One acidic side chain, an aspartate in a loop of the target, is touched by four residues of the starting binder. The target is a hydrophobin from Postia placenta, a member of a family of small, surface-active fungal proteins. The binder is a 90-residue minibinder.

Target sequence: MHASIAFKSALALIALARAVAGACANSGQPVALCCTSFGPASDFAYVLENVCGVTVPDQSLDTGAGCESGVPCAGSEYQGDYSVCCAETISCQGNEDGVYGYNCTGSVVEG
Starting binder, the first template: QHYQLVFQNEEDKDIYELILIIDDKKVKIIYDSKTDTYEVIAENATESLLSFAFEYLEKLKEVAKTKNPRKLLKLQVELTIAFYKLVESQ

Structure prediction before any mutation:
């Protein structure tokens, strides 16, 4: 009961803080997103430019697709998704694939 | 050129629709994940459009088993990107 219980309580507090505080510390990329797909903007450029009508300034910057904010982005439900911090979001009125995140850093959720 | 992509899920019914349209070429697949059955309605469909539709039906079958909305959204994003690359190549 001793040390392991204390660690569980600390982990729970850390998880709550992450969910509340937005995990993105870099002011240049403050938007926390959970995305189904992640890669250079060139991977999404046809959809962004020709379907969403958005000009992509730098197609080499990492971009998230199928993004959602305000979710845990951890655990088995999110395994294989990407927990990312983005400079901005892009909304696509002609597409129902969720939100895009532009100019991002992040990593795959291990589950 | 006229193209349309429709991909939808009705949570209460386990029914999925995939509708692919490029000009006068149309493929519609209705997939029932409860019974693992499907119907295909095609008009003027080329081999490439049919092959594309069935490739994504097979992926949909696997994703539907997960009952995970995140995996469905991931498949929808992949389908969107792949479909518009197909449209561009026509």
């Amino acid at each position: 009961m001793h040390a392991s219980i204390a660690f569980k309580s600390a982990l729970a507090l850390i998880a709550l803080a992450r969910a509340v505080a937005g995990a993105c510390a870099n002011s240049g990329q403050p938007v926390a997103l959970c995305c189904t797909s992640f890669g250079p903007a060139s991977d999404f450029a046809y959809v962004l430019e020709n379907v969403c009508g958005v000009t992509v300034p730098d197609q080499s910057l990492d971009t998230g697709a199928g993004c959602e904010s305000g979710v845990p982005c951890a655990g088995s439900e999110y395994q294989g998704d990407y927990s990312v911090c983005c400079a901005e979001t892009i909304s696509c009125q002609g597409n129902e694939d969720g939100v895009y995140g532009y100019n991002c850093t992040g990593s795959v959720v291990e589950g | 050129q006229h193209y349309q992509l429709v991909f939808q899920n009705e949570e209460d019914k386990d029914i999925y629709e995939l509708i692919l349209i490029i000009d006068d070429k149309k493929v519609k697949i209705i997939y029932d994940s409860k019974t693992d059955t499907y119907e295909v309605i095609a008009e003027n469909a080329t081999e490439s459009l049919l092959s594309f539709a069935f490739e994504y039906l097979e992926k949909l079958k696997e994703v539907a088993k997960t009952k995970n909305p995140r995996k469905l959204l991931k498949l929808q994003v992949e389908l969107t990107i792949a479909f518009y690359k197909l449209v561009e190549s026509q």

Structures and outcomes here are all computed, not measured: each verdict reflects how a structure prediction model rates the interface of that variant.

The aspartate is Asp97. In the starting model, binder residues Leu73, Gln76, Val77 and Thr80, all on helix 2, reach it. Further along that helix, Ile81 meets the target's Phe44, while Tyr84 and Glu88 meet its Tyr46. Toward the other end, Arg70 forms salt bridges with the target's Glu68 and Asp81, Lys71 hydrogen-bonds to the backbone of Gln79, and Lys74 rests on Thr36. Asn68, in the loop before the helix, hydrogen-bonds to the backbone of Glu77. Each step below is compared with the current template, which changes only when a swap is carried forward.

## Step 1: K71A, T80N and Y84F

If we introduced K71A, T80N and Y84F together, should we expect the binder to improve?

Result: No, a decline is predicted, and the template stays. Lys71 held the backbone of the target's Gln79; Ala71 has no steady contact. Asn80 keeps Thr80's contacts with Val47 and Asp97, while Phe84 still meets Tyr46 but no longer Val51. Binder Asn68 also loses its bond to Glu77. Losing the lysine's polar reach may matter, but three swaps came together, so none can be blamed alone.

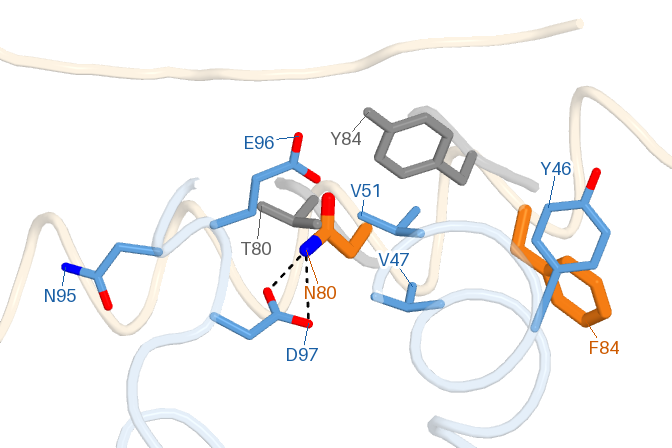
Close-up of T80N and Y84F, old side chains gray and new ones orange, with target residues including Tyr46, Val47, Val51 and Asp97 in blue. The close-ups each come from a single predicted structure, whose polar contacts are dashed; a bond that most other predictions lack is treated as absent in the text.

## Step 2: N68Y, Q76Y and I81Y

Evaluate the effect of N68Y, Q76Y and I81Y, made together, on the affinity of the binder for the target.

Result: Predicted affinity falls sharply, and the template is kept. Before, Asn68 bonded to the backbone of Glu77, Gln76 bonded to Asp97 and the backbone of Glu96, and Ile81 sat against Phe44. Afterwards the model gives no placement of the tyrosines that can be trusted, so their contacts can't be read. Three large rings replacing smaller side chains may simply be too bulky, though the test doesn't show which one does the harm.

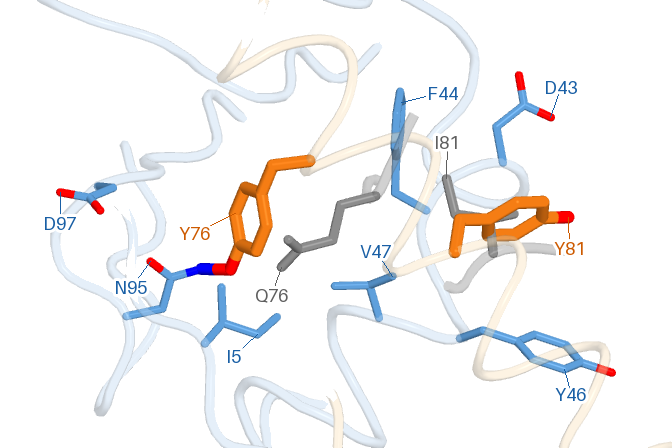
Close-up of Q76Y and I81Y, with target residues including Phe44, Tyr46, Val47 and Asp97.

## Step 3: L5H

Does L5H impair binding of this binder to the target?

Result: No, it is predicted to improve binding, and L5H joins the template. Leu5, on the binder's first strand, had no lasting contact with the target. His5 lies against the target's Glu96. A plausible reason is that a polar ring suits an acidic neighbor better than a greasy leucine does.

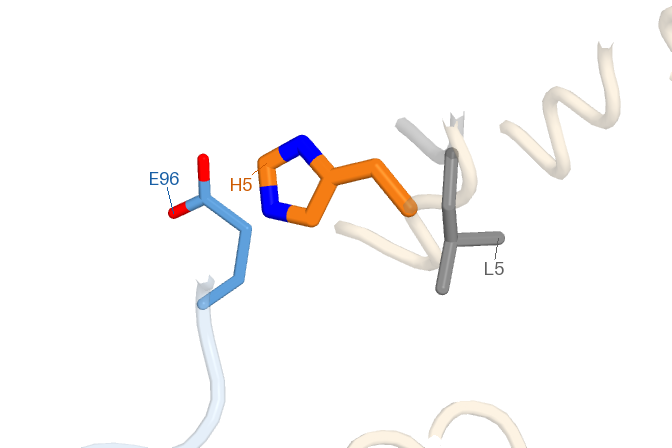
Close-up of L5H, the old binder laid onto the new pose, with target residue Glu96.

## Step 4: K74Y

Does K74Y make the binder–target association less stable?

Result: Yes, much less stable by prediction, so Lys74 stays in the template. Lys74, on helix 2, rests on the target's Thr36, and Tyr74 does too. What disappears is a neighbor's contact: binder Asn68 no longer bonds to the backbone of Glu77. The swap also trades a flexible, charged chain for a bulky neutral ring, which may be what disturbs this end of the interface.

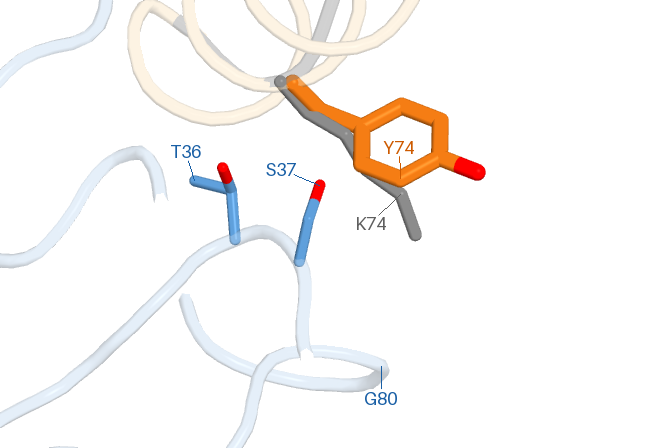
Close-up of K74Y, with target residues Thr36, Ser37 and Gly80.

## Step 5: V77I

Estimate whether V77I improves, impairs, or maintains binding.

Result: It likely impairs binding, and the template is unchanged. Val77 nestles against the target's Ala65 and Asp97. Ile77 keeps both and adds Ser37 and Phe44, while binder Tyr3 gains contact with Glu96 and Arg70 with Thr36. On contacts alone this looks like a gain, so they don't explain the verdict. One possibility is that even one extra carbon is a tight fit here.

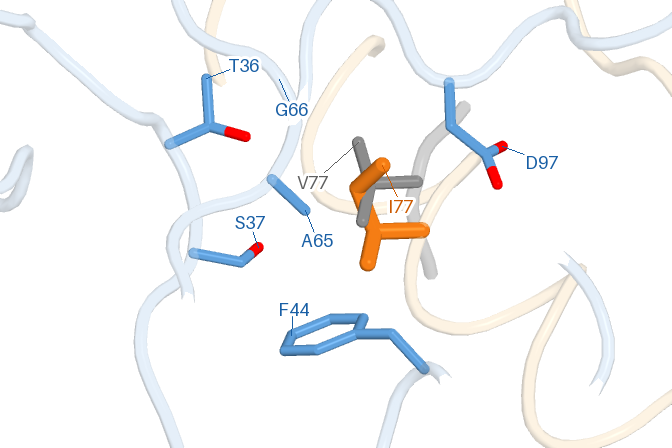
Close-up of V77I, with target residues including Ser37, Phe44, Ala65 and Asp97.

## Step 6: Q76K

If we introduced Q76K, should we expect the binder to improve?

Result: No, no meaningful change is predicted, and Gln76 remains. In the current template, Gln76 lies against the target's Glu96. Lys76 touches Glu96 and Asp97 only loosely, although its positive charge ought to suit two acids. Binder Val77 and Thr80 lose their packing on Asp97, while His5 gains a hydrogen bond to Glu96. Gains and losses may roughly cancel.

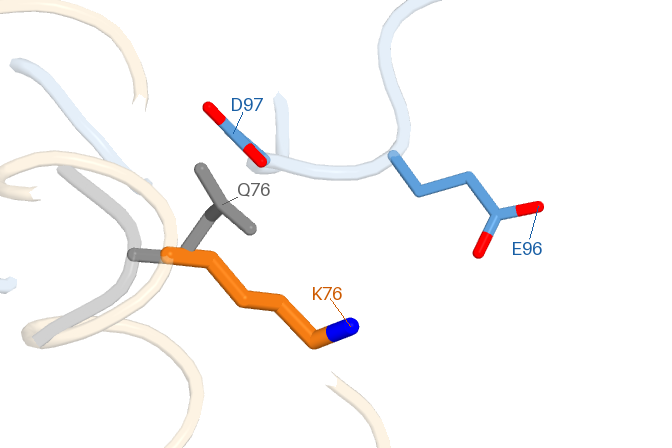
Close-up of Q76K, with target residues Glu96 and Asp97.

## Step 7: H5Y

Evaluate the effect of H5Y on the affinity of the binder for the target.

Result: No discernible effect on predicted affinity, so His5 is retained. Tyr5 rests on the target's Glu96 just as His5 did. Around it, binder Tyr3 and Gln76 gain hydrogen bonds to Glu96 and Asp97, and Arg70 packs against Asp81, yet the verdict doesn't move. Both side chains are polar-edged rings, which may be why they are interchangeable here.

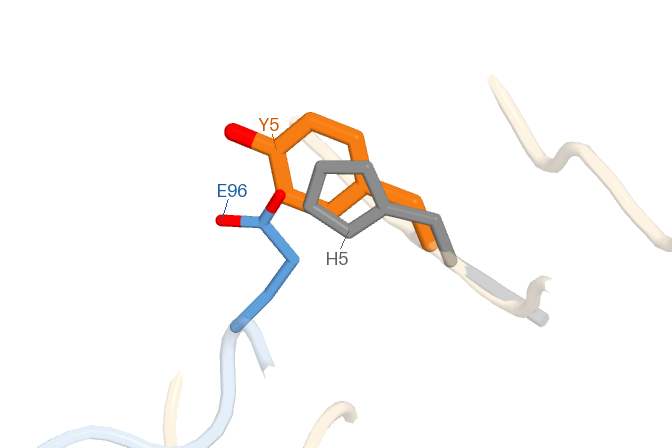
Close-up of H5Y, with target residue Glu96.

## Step 8: R70L

Does R70L impair binding of this binder to the target?

Result: Yes, severe impairment is predicted, and Arg70 stays. Arg70 forms salt bridges with the target's Glu68 and Asp81, hydrogen-bonds to the backbone of Cys34 and packs on Tyr78. With Leu70 the model no longer offers a reliable pose. Leucine carries no charge, so it cannot answer the two acids, which is the likely reason for the loss.

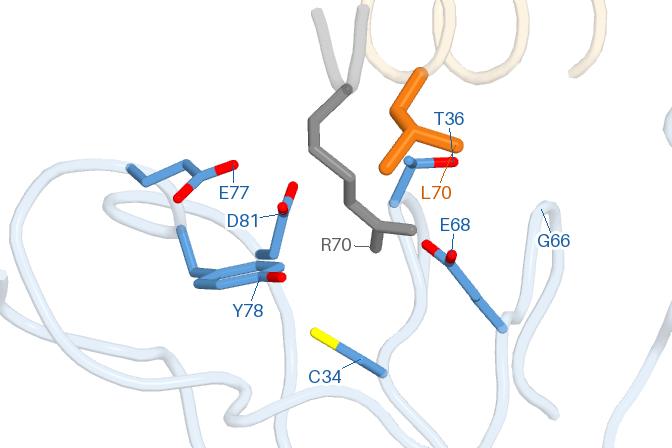
Close-up of R70L, with target residues including Cys34, Glu68, Tyr78 and Asp81.

## Step 9: K74T

Does K74T make the binder–target association less stable?

Result: Yes, less stable by prediction, and the template keeps Lys74. Where the lysine rested on the target's Thr36, Thr74 has only fleeting contact with Thr36 and Asp81. Two neighboring bonds also vanish: binder Asn68 to the backbone of Glu77, and Arg70 to the backbone of Cys34. Threonine is shorter and uncharged. Like the tyrosine of Step 4, it lacks the lysine's long charged chain, which may be what this position needs.

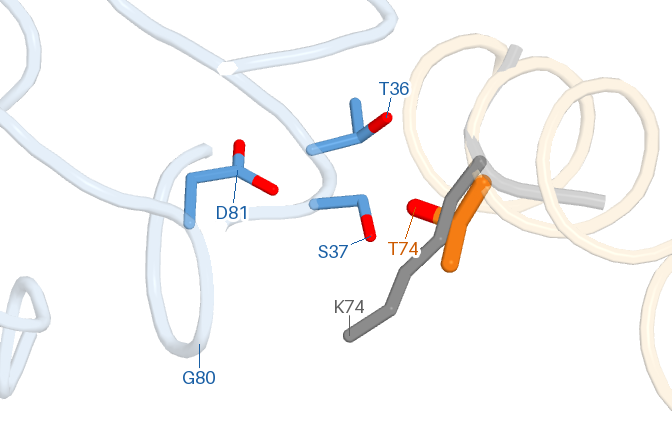
Close-up of K74T, with target residues Thr36, Ser37, Gly80 and Asp81.

## Step 10: K71Y

Estimate whether K71Y improves, impairs, or maintains binding.

Result: It likely impairs binding, so Lys71 is kept. Lys71 hydrogen-bonds to the backbone of the target's Gln79; Tyr71 only grazes that residue. A rigid ring seems a poor stand-in for a flexible amine. This agrees with Step 1, where the set containing K71A lost the same bond and also declined.

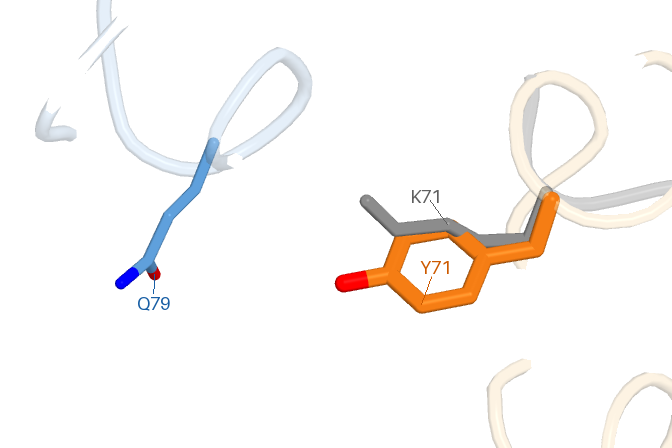
Close-up of K71Y, with target residue Gln79.

## Step 11: V77M

If we introduced V77M, should we expect the binder to improve?

Result: No, expect a steep decline by prediction, and Val77 holds its place. Met77 keeps Val77's contacts with the target's Ala65 and Asp97 and adds Gly66 and Tyr100. As with V77I, more contacts come with a worse verdict. The longer side chain may crowd the site, though the contacts themselves show no such clash.

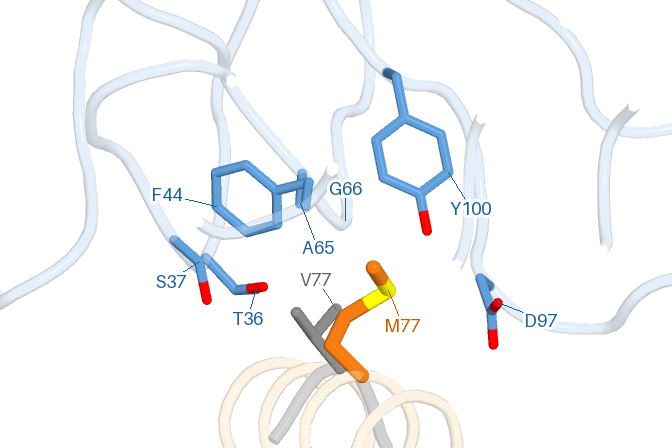
Close-up of V77M, with target residues including Ala65, Gly66, Asp97 and Tyr100.

## Step 12: T80S

Evaluate the effect of T80S on the affinity of the binder for the target.

Result: Predicted affinity increases, and T80S enters the template. Thr80 packed on the target's Val47 and Asp97 and hydrogen-bonded to Asp97. Ser80 gives up the packing but keeps the hydrogen bond, and binder Gln76 now bonds to Asp97 as well. Serine is the smaller of two hydroxyl side chains, so the gain may come from preserving the polar contact with less bulk.

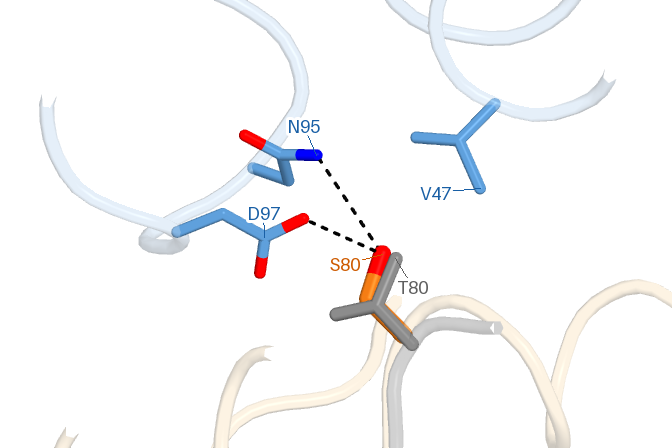
Close-up of T80S, with target residues Val47, Asn95 and Asp97.

## Step 13: N68D

Does N68D impair binding of this binder to the target?

Result: Yes, impaired binding is predicted, and Asn68 remains. Asn68 hydrogen-bonds to the backbone of the target's Glu77, whereas Asp68 finds no lasting partner. Binder Arg70 and Lys71 also lose their bonds to the backbones of Cys34 and Gln79. The swap is almost neutral in size but adds a negative charge near an acidic residue, so repulsion is a reasonable inference.

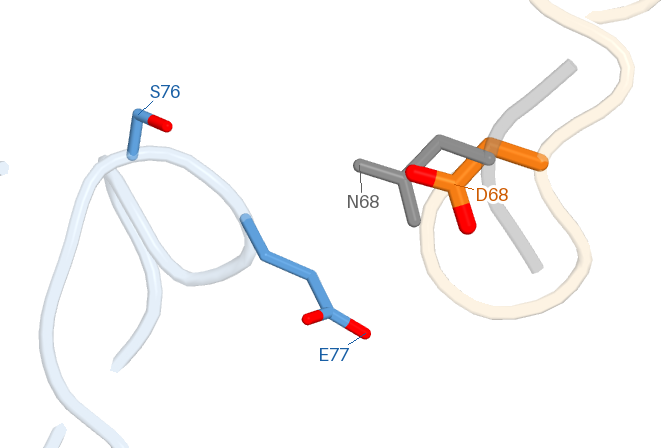
Close-up of N68D, with target residues Ser76 and Glu77.

## Step 14: Y84F

Does Y84F make the binder–target association less stable?

Result: No, predicted stability is about the same, and the template keeps Tyr84. Phe84 packs on the target's Tyr46 and Val51 exactly as Tyr84 does. The two differ only by a hydroxyl, which appears dispensable here. This also makes Y84F a less likely culprit in Step 1, though the template has changed since.

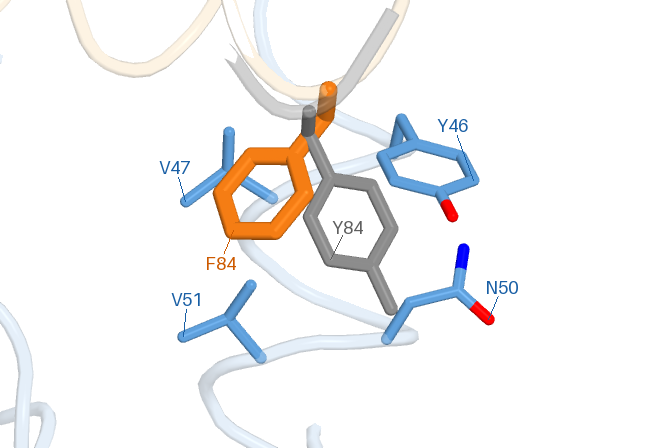
Close-up of Y84F, with target residues Tyr46, Val47, Asn50 and Val51.

## Step 15: H5Y, K26V and L73Q

Estimate whether H5Y, K26V and L73Q, made together, improve, impair, or maintain binding.

Result: They likely improve binding, and all three enter the template. Tyr5 rests on the target's Glu96, as His5 did. Position 26, on strand 3, has no steady target contact before or after. Leu73 packed on Thr36, Gly66 and Asp97; Gln73 keeps the first two and hydrogen-bonds to the backbone of Glu96. That new polar contact is a plausible source of the gain, but K26V and L73Q were never separated. H5Y alone was neutral on an earlier template.

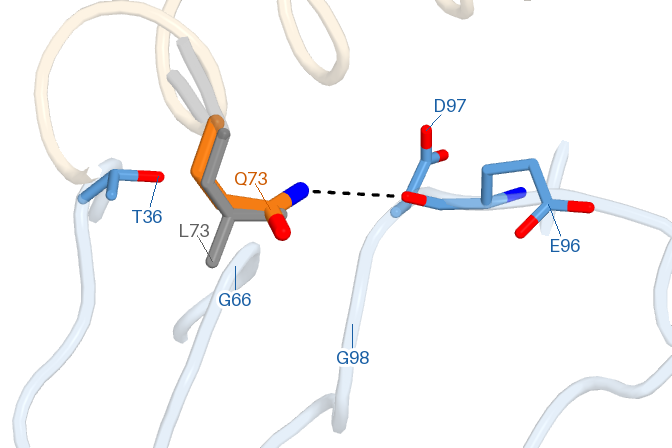
Close-up of L73Q, with target residues including Thr36, Gly66, Glu96 and Asp97.

## Step 16: V77S

If we introduced V77S, should we expect the binder to improve?

Result: No, a large decline is predicted, and Val77 stays. Val77 fills a spot against the target's Ala65 and Asp97. For Ser77 the model gives no dependable pose. Serine is smaller and polar, so it probably can't supply the same greasy contact.

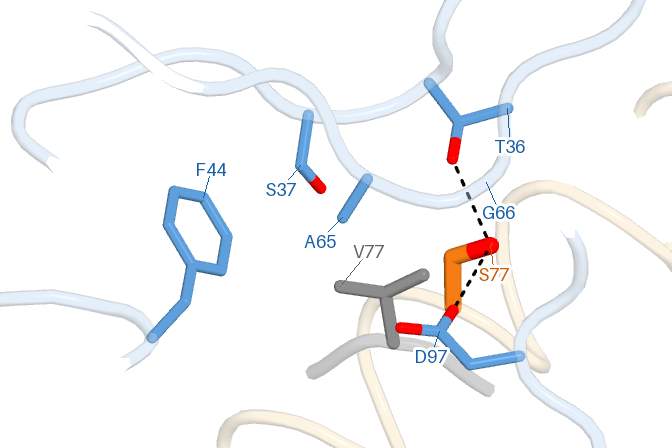
Close-up of V77S, with target residues including Phe44, Ala65, Gly66 and Asp97.

## What this target wants

The best design is the template from Step 15. It differs from the start by L5Y, K26V, L73Q and T80S, and is predicted to bind far better.

Final binder sequence: QHYQYVFQNEEDKDIYELILIIDDKVVKIIYDSKTDTYEVIAENATESLLSFAFEYLEKLKEVAKTKNPRKLQKLQVELSIAFYKLVESQ

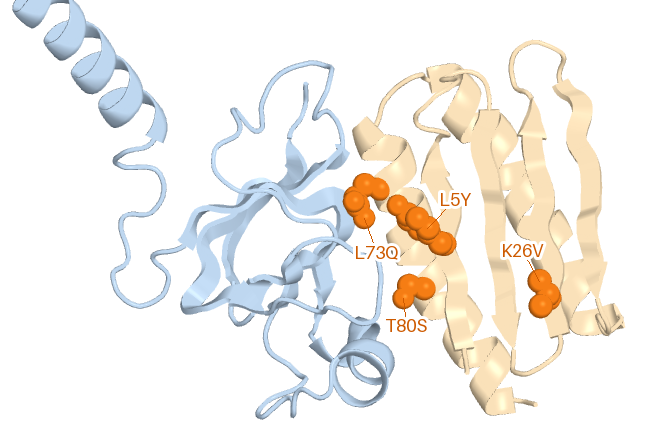
The whole final complex, target pale blue and binder pale orange, with the side chains that differ from the start shown as orange spheres.

The predictions favor a helix that brings positive charge to one end of the site and small or polar side chains to Asp97. Position 70 wants arginine, facing Glu68 and Asp81; the one neutral replacement tried there fared very badly. Positions 71 and 74 favor lysine over every alternative tried, though alanine at 71 was seen only in a set. Position 68 favors asparagine, and an added negative charge there is best avoided.

Position 77 is the most exacting: valine outranks the larger isoleucine and methionine and the smaller, polar serine. Extra contacts there are no guide to success. At 80, a small hydroxyl side chain serves Asp97 best. Position 76 tolerates glutamine or lysine, and 84 accepts tyrosine or phenylalanine against Tyr46 and Val51. At 5, a histidine or tyrosine ring beside Glu96 looks useful.

Glutamine at 73 is promising but unproven alone. Tyrosines at 68, 76 and 81 did badly as a group, so caution about bulk there is sensible, without knowing which one matters.